# Side-chain substitutions in a minibinder against a DNA ligase D phosphoesterase domain

An arginine set among the charged residues of a loop distinguishes this site on the DNA ligase D 3'-phosphoesterase domain-containing protein of Halotalea alkalilenta. Beside it lie hydrophobic strand residues, and another loop presents a histidine. All structures and binding effects described here came from computation, not experiment.

Target sequence: MSRCDEHDSSGETPEGAACYVVHHHAASHDHFDLRLELDGVLKSWALPKGPSLSPGEKRLAIEVADHALDYAGFEGVIPTGRYGAGTVMLWDRGRWWATHPPTPDQLDIALRGEKLHGAWTLKRMSGKRNADGKQWLMIRRHGDDQAVLAPEDRSVLSGRSMDEIAEQGGKRAQPDLFTDDDRA

Starting 91-residue minibinder: MTEQEKSDRNMLILHGLFLLLIAGGESGQSILAEAAKDESVAPYVKEMIENPESFKNNPAIIAFVDRKLAEYDEDDEEAVFLSELKDILTQ

Residues belong to the binder unless identified as the target's.

## Candidate 1

Met11→Tyr and Phe18→Val altered helix 1, where methionine lay against target Arg129 and phenylalanine against target Pro48, Leu60 and Ile62. The pair presumably made the binder inferior to the starting design. Tyr11 still met the arginine, but Val18 only grazed target Ile62, probably being too small to cover this hydrophobic patch.

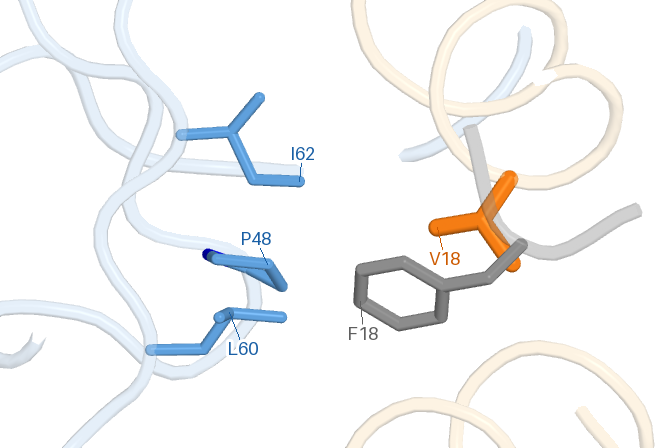
Phe18→Val near target Pro48, Leu60 and Ile62, with the old side chain gray, the new one orange and target residues blue. The close-ups each come from a single predicted structure, whose polar contacts are dashed; the text counts only contacts that most of the models share.

## Candidate 2

Leu21→Ile, Glu53→Lys and Glu78→Gly replaced a leucine resting on target His29, a loop glutamate hydrogen-bonded to that histidine, and a helix 5 salt bridge to target Arg129. Predicted affinity slipped. Ile21 kept the histidine contact, but Lys53 and Gly78 hardly reached the target, so the loss of the acidic partners was a plausible cause.

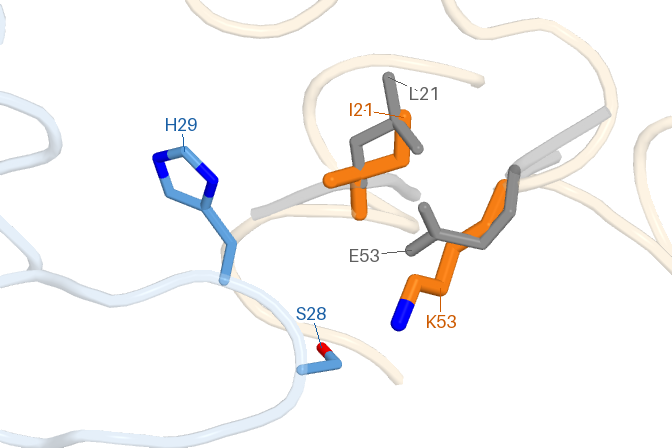
Leu21→Ile and Glu53→Lys near target Ser28 and His29.

## Candidate 3

His15→Leu, Leu21→Gly and Glu53→Asp were combined. His15, in helix 1, had lain against target Arg129 and hydrogen-bonded to target Gln135; the others had met target His29. The computed result was a loss in binding. None of the replacements held a steady contact, and the binder shifted, perhaps because separate anchoring points were removed together.

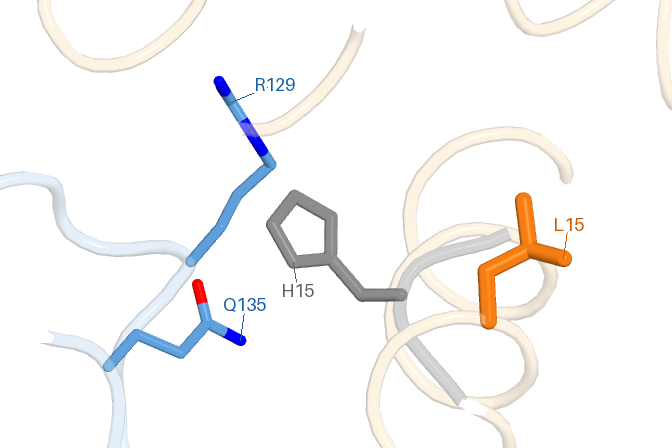
His15→Leu near target Arg129 and Gln135.

## Candidate 4

Phe18→Tyr, Val80→Tyr and Ile88→Phe enlarged the residue on the hydrophobic patch, a helix 5 valine nestled against target Lys58, Arg59, Leu60 and Leu137, and an isoleucine grazing target His29. Modelled affinity was severely compromised. Tyr18 kept its partners and Phe88 met the histidine, but Tyr80 lost target Arg59 and Leu60. Hydrogen bonds from Asp75 and Glu84 to that strand also vanished, suggesting that the bulky ring disturbed the fit of helix 5.

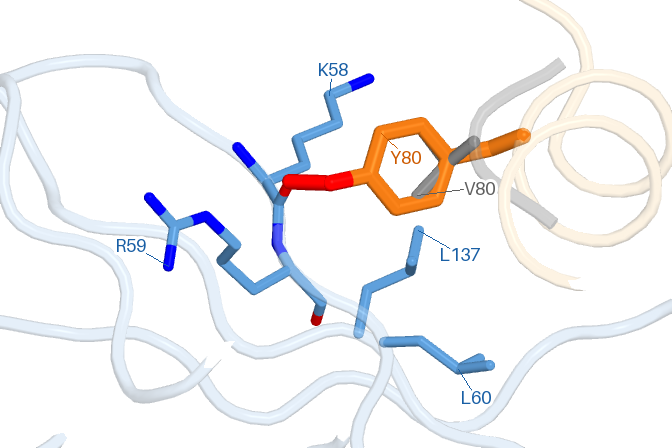
Val80→Tyr near target Lys58, Arg59, Leu60 and Leu137.

## Candidate 5

Lys6→Glu and Gly16→Lys changed helix 1 positions with no steady target contact. Together they raised predicted affinity. Glu6 stayed out of contact, whereas Lys16 formed a salt bridge with target Asp132, and Glu26 settled against target Tyr83. The new charge pair was the likelier explanation, although it was not tested alone. Both substitutions were carried forward.

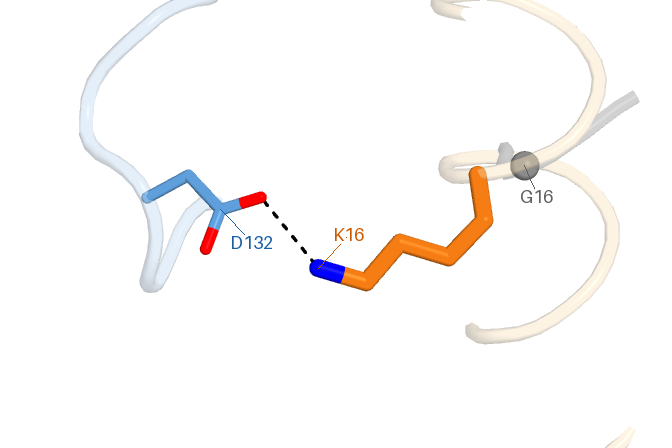
Gly16→Lys near target Asp132.

## Candidate 6

Glu34→Asn, Asp75→Asn and Glu78→Tyr neutralized acids that had, respectively, sat near the like-charged target Asp132, made a backbone hydrogen bond with target Lys58, and paired with target Arg129. The variant was predicted to be far inferior to the best design so far. Asn34 lost contact and Asn75 kept its bond. Tyr78 lay against target Met125 and Arg129 and bonded to the backbone of target Ser126, which apparently could not replace the salt bridge.

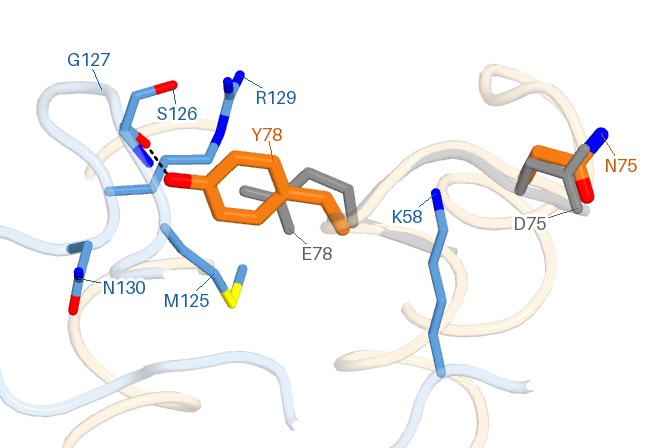
Glu78→Tyr and Asp75→Asn near target Lys58, Met125, Ser126 and Arg129.

## Candidate 7

Leu19→Met, Ala23→Phe and Glu78→Asp affected a helix 1 leucine on target Ile62, a nearby alanine without steady contact, and the partner of target Arg129. Expected affinity fell sharply. The complex could not be modelled reliably, so contacts offered no explanation.

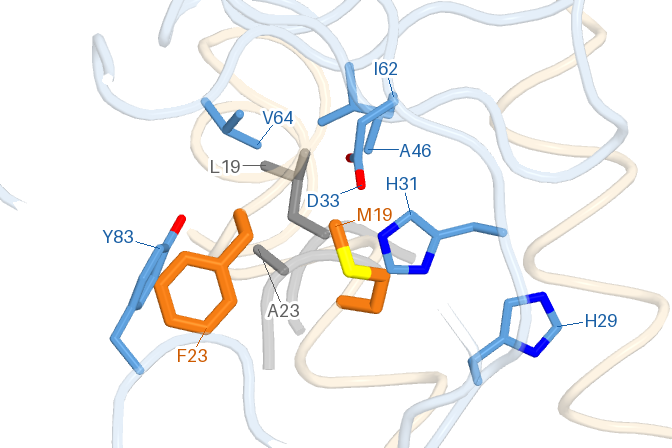
Leu19→Met and Ala23→Phe, laid onto the earlier design's pose, near target Ala46, Ile62 and Val64.

## Candidate 8

His15→Leu and Ser27→Met replaced the histidine that met target Arg129 and Gln135 and a helix 2 serine then lacking steady contact. The result was a large loss in computed binding. Met27 reached target Ala65, but Leu15 held nothing and the binder shifted, drawing Phe18 off target Pro48. As in candidate 3, leucine could not supply the histidine's hydrogen bond, which may have helped position helix 1.

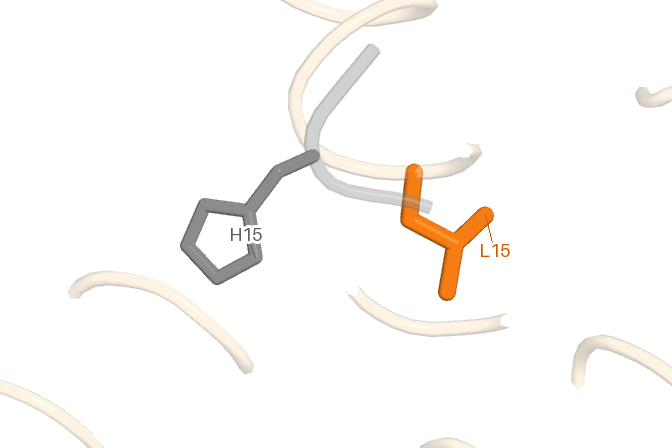
His15→Leu, with the old binder laid onto the new pose and no target residue close enough to be drawn.

## Candidate 9

Leu21→Gly and Ile88→Leu changed residues by target His29, which Leu21 now only brushed and Ile88 rested against. Predicted affinity was compromised. Gly21 remained marginal and Leu88 lost contact. Thinner nonpolar cover of the histidine may have been responsible, as may the tendency of glycine to loosen a helix.

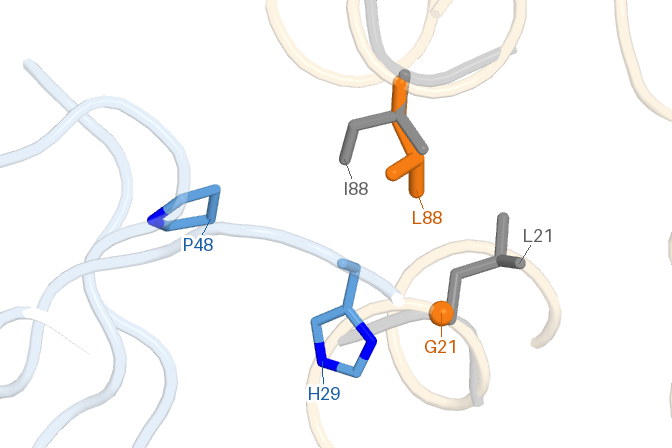
Ile88→Leu and Leu21→Gly near target His29 and Pro48.

## Candidate 10

Leu21→Gly and Ile88→Val shrank the same neighbors of target His29, while Ala23→Phe enlarged a position without steady contact. These substitutions greatly lowered modelled affinity. Phe23 reached target Ile62 and Val64, but Gly21 and Val88 only skimmed the target. The binder moved and lost the Lys16 salt bridge, possibly displaced by the added ring.

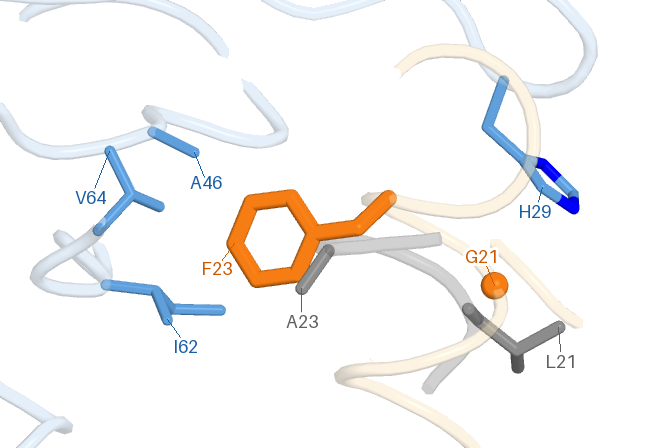
Ala23→Phe and Leu21→Gly near target His29, Ala46, Ile62 and Val64.

## Candidate 11

Lys16→Gln and Phe81→Leu replaced the partner of target Asp132 and a helix 5 ring lying on target Leu60. They presumably left the binder much inferior to the best design so far. Leu81 kept its contact and added target Met125 and Gln135, whereas Gln16 made none. This pointed to the missing positive charge, without excluding a role for the ring.

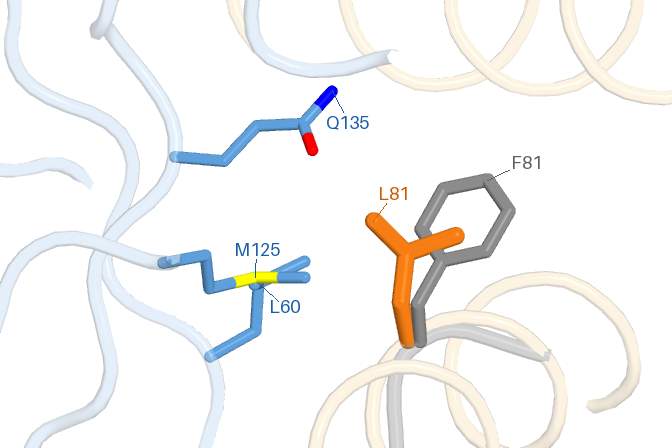
Phe81→Leu near target Leu60, Met125 and Gln135.

## Candidate 12

Ser27→Met and Asn58→Asp altered residues without steady contact, and Glu78→Asp shortened the acid paired with target Arg129. Predicted affinity climbed. Met27 lay against target Val64 and Lys134, Asp78 preserved the salt bridge, and loop residue Asp58 made no steady contact. Leu12 also met target Arg129, while Lys16 and Leu19 pressed against target Asp132. A closer fit along this loop probably helped, though no substitution was isolated. All three were carried forward.

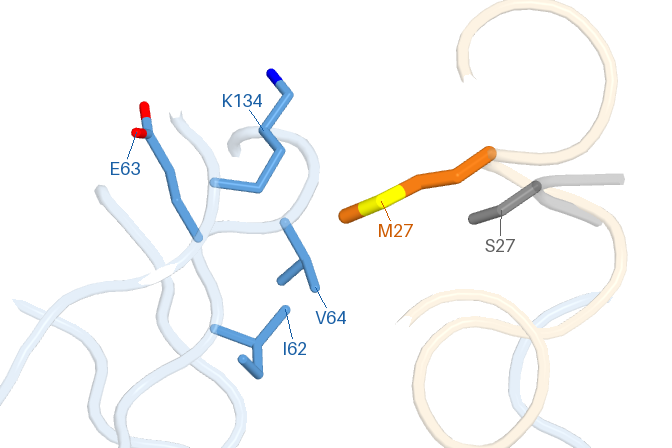
Ser27→Met near target Ile62, Glu63, Val64 and Lys134.

## Candidate 13

Leu19→Met and Asn51→Asp changed a leucine now touching target Ile62, Asp132 and Gln135 and a loop residue with no steady contact. Computed binding showed a large loss. Met19 traded target Asp132 for Lys134, Asp51 remained uninvolved, and Met27 left target Val64. The longer, unbranched side chain may have unsettled the surrounding fit.

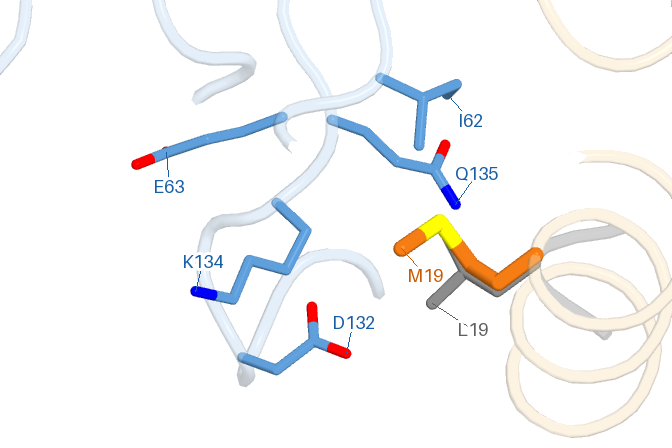
Leu19→Met near target Ile62, Asp132, Lys134 and Gln135.

## Candidate 14

Leu19→Met, at the same junction of target strand and loop, was joined by Lys46→Ala and Glu50→Ala, in helix 3 and out of contact. Expected affinity was badly compromised. The alanines gained no contacts, and both Met19 and Lys16 lost target Asp132. Methionine was again the likely cause, although an effect on helix 3 remained possible.

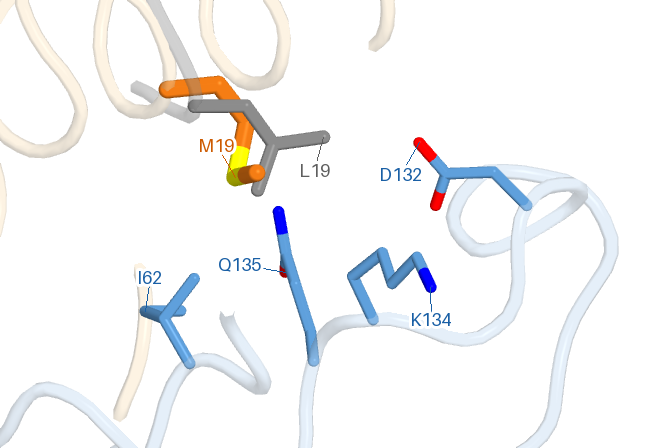
Leu19→Met near target Ile62, Asp132, Lys134 and Gln135.

## Candidate 15

Leu19→Met and Ala23→Phe replaced that leucine and the non-contacting alanine a helical turn away. The pair lowered predicted affinity. Phe23 spread over target Ala46, Ile62 and Val64, but Met19 retained only target Ile62 and the Lys16 salt bridge broke. The extra hydrophobic contact seemingly did not offset the weaker hold on the loop.

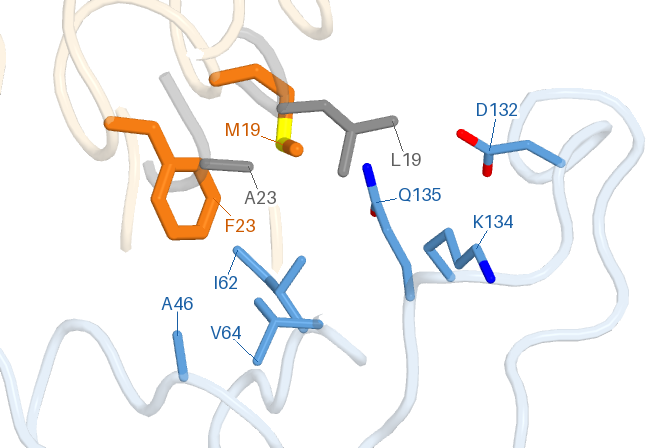
Leu19→Met and Ala23→Phe near target Ala46, Ile62, Val64 and Asp132.

## Candidate 16

Glu53→Gln and Lys56→Ile changed loop residues touching target His29, and Phe81→Tyr added a hydroxyl to the ring on target Leu60 and Gln135. The variant was modelled as far inferior to the best design so far. Tyr81 kept its partners, but Gln53 and Ile56 lost theirs, and Leu12 and His15 left target Arg129. A new backbone bond between Leu21 and target His29 apparently did not compensate.

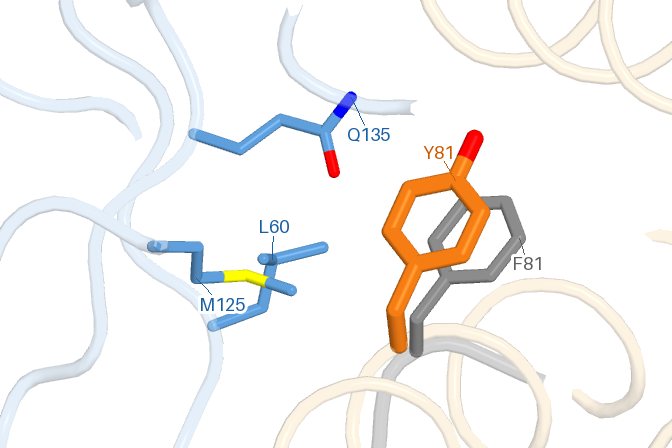
Phe81→Tyr near target Leu60, Met125 and Gln135.

## Candidate 17

Met48→Ile altered a non-contacting helix 3 residue, and Glu53→Asp shortened the hydrogen-bond partner of target His29. Computed affinity slipped. Neither replacement made steady contact, and Leu19 lost target Asp132 and Gln135. Aspartate kept the charge but probably lacked the reach to meet the histidine.

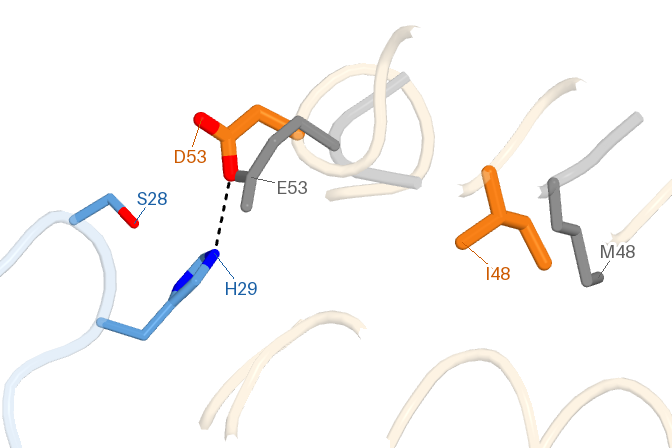
Glu53→Asp and Met48→Ile near target Ser28 and His29.

## Candidate 18

His15→Leu, Leu21→Tyr and Met27→Ile replaced residues touching, respectively, target Arg129 and Gln135, target His29, and target Val64 and Lys134. The predicted result was a large loss in binding. None of the new side chains held a steady contact. The missing His15 hydrogen bond plausibly contributed again, but the effects could not be separated.

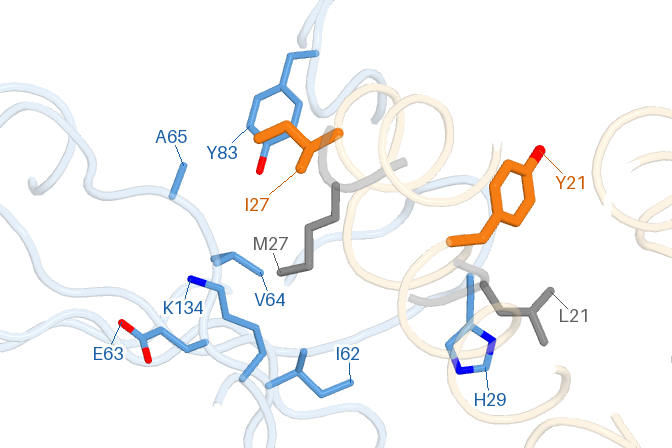
Met27→Ile and Leu21→Tyr near target His29, Val64, Tyr83 and Lys134.

## The final design and the preferences of the site

Candidate 12 was the best design overall, with a confidently modelled interface and better predicted binding than the start. It carried Lys6→Glu, Gly16→Lys, Ser27→Met, Asn58→Asp and Glu78→Asp.

Final sequence: MTEQEESDRNMLILHKLFLLLIAGGEMGQSILAEAAKDESVAPYVKEMIENPESFKNDPAIIAFVDRKLAEYDEDDEDAVFLSELKDILTQ

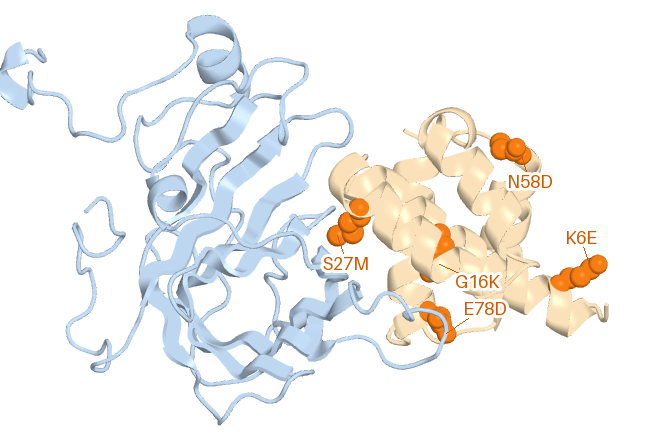
The final complex, with the target pale blue, the binder pale orange and side chains differing from the start shown as orange spheres.

Although substitutions were always tested in groups, the predictions favored complementary charges along the target's loop: an acid at binder position 78 for target Arg129 and lysine at 16 for target Asp132, with His15 bonding to target Gln135. On the hydrophobic strand they favored the large ring of Phe18, the branched Leu19, the compact Val80 and Phe81, with the flexible Met27 reaching target Val64. Target His29 was best served by the long acid Glu53, together with Leu21, Lys56 and Ile88.

The predictions argued against neutralizing either salt bridge, shortening or neutralizing Glu53, and placing leucine at 15, methionine at 19, glycine at 21 or bulky rings at 23 and 80. Added contacts were not favored when they came at the expense of existing salt bridges and hydrogen bonds.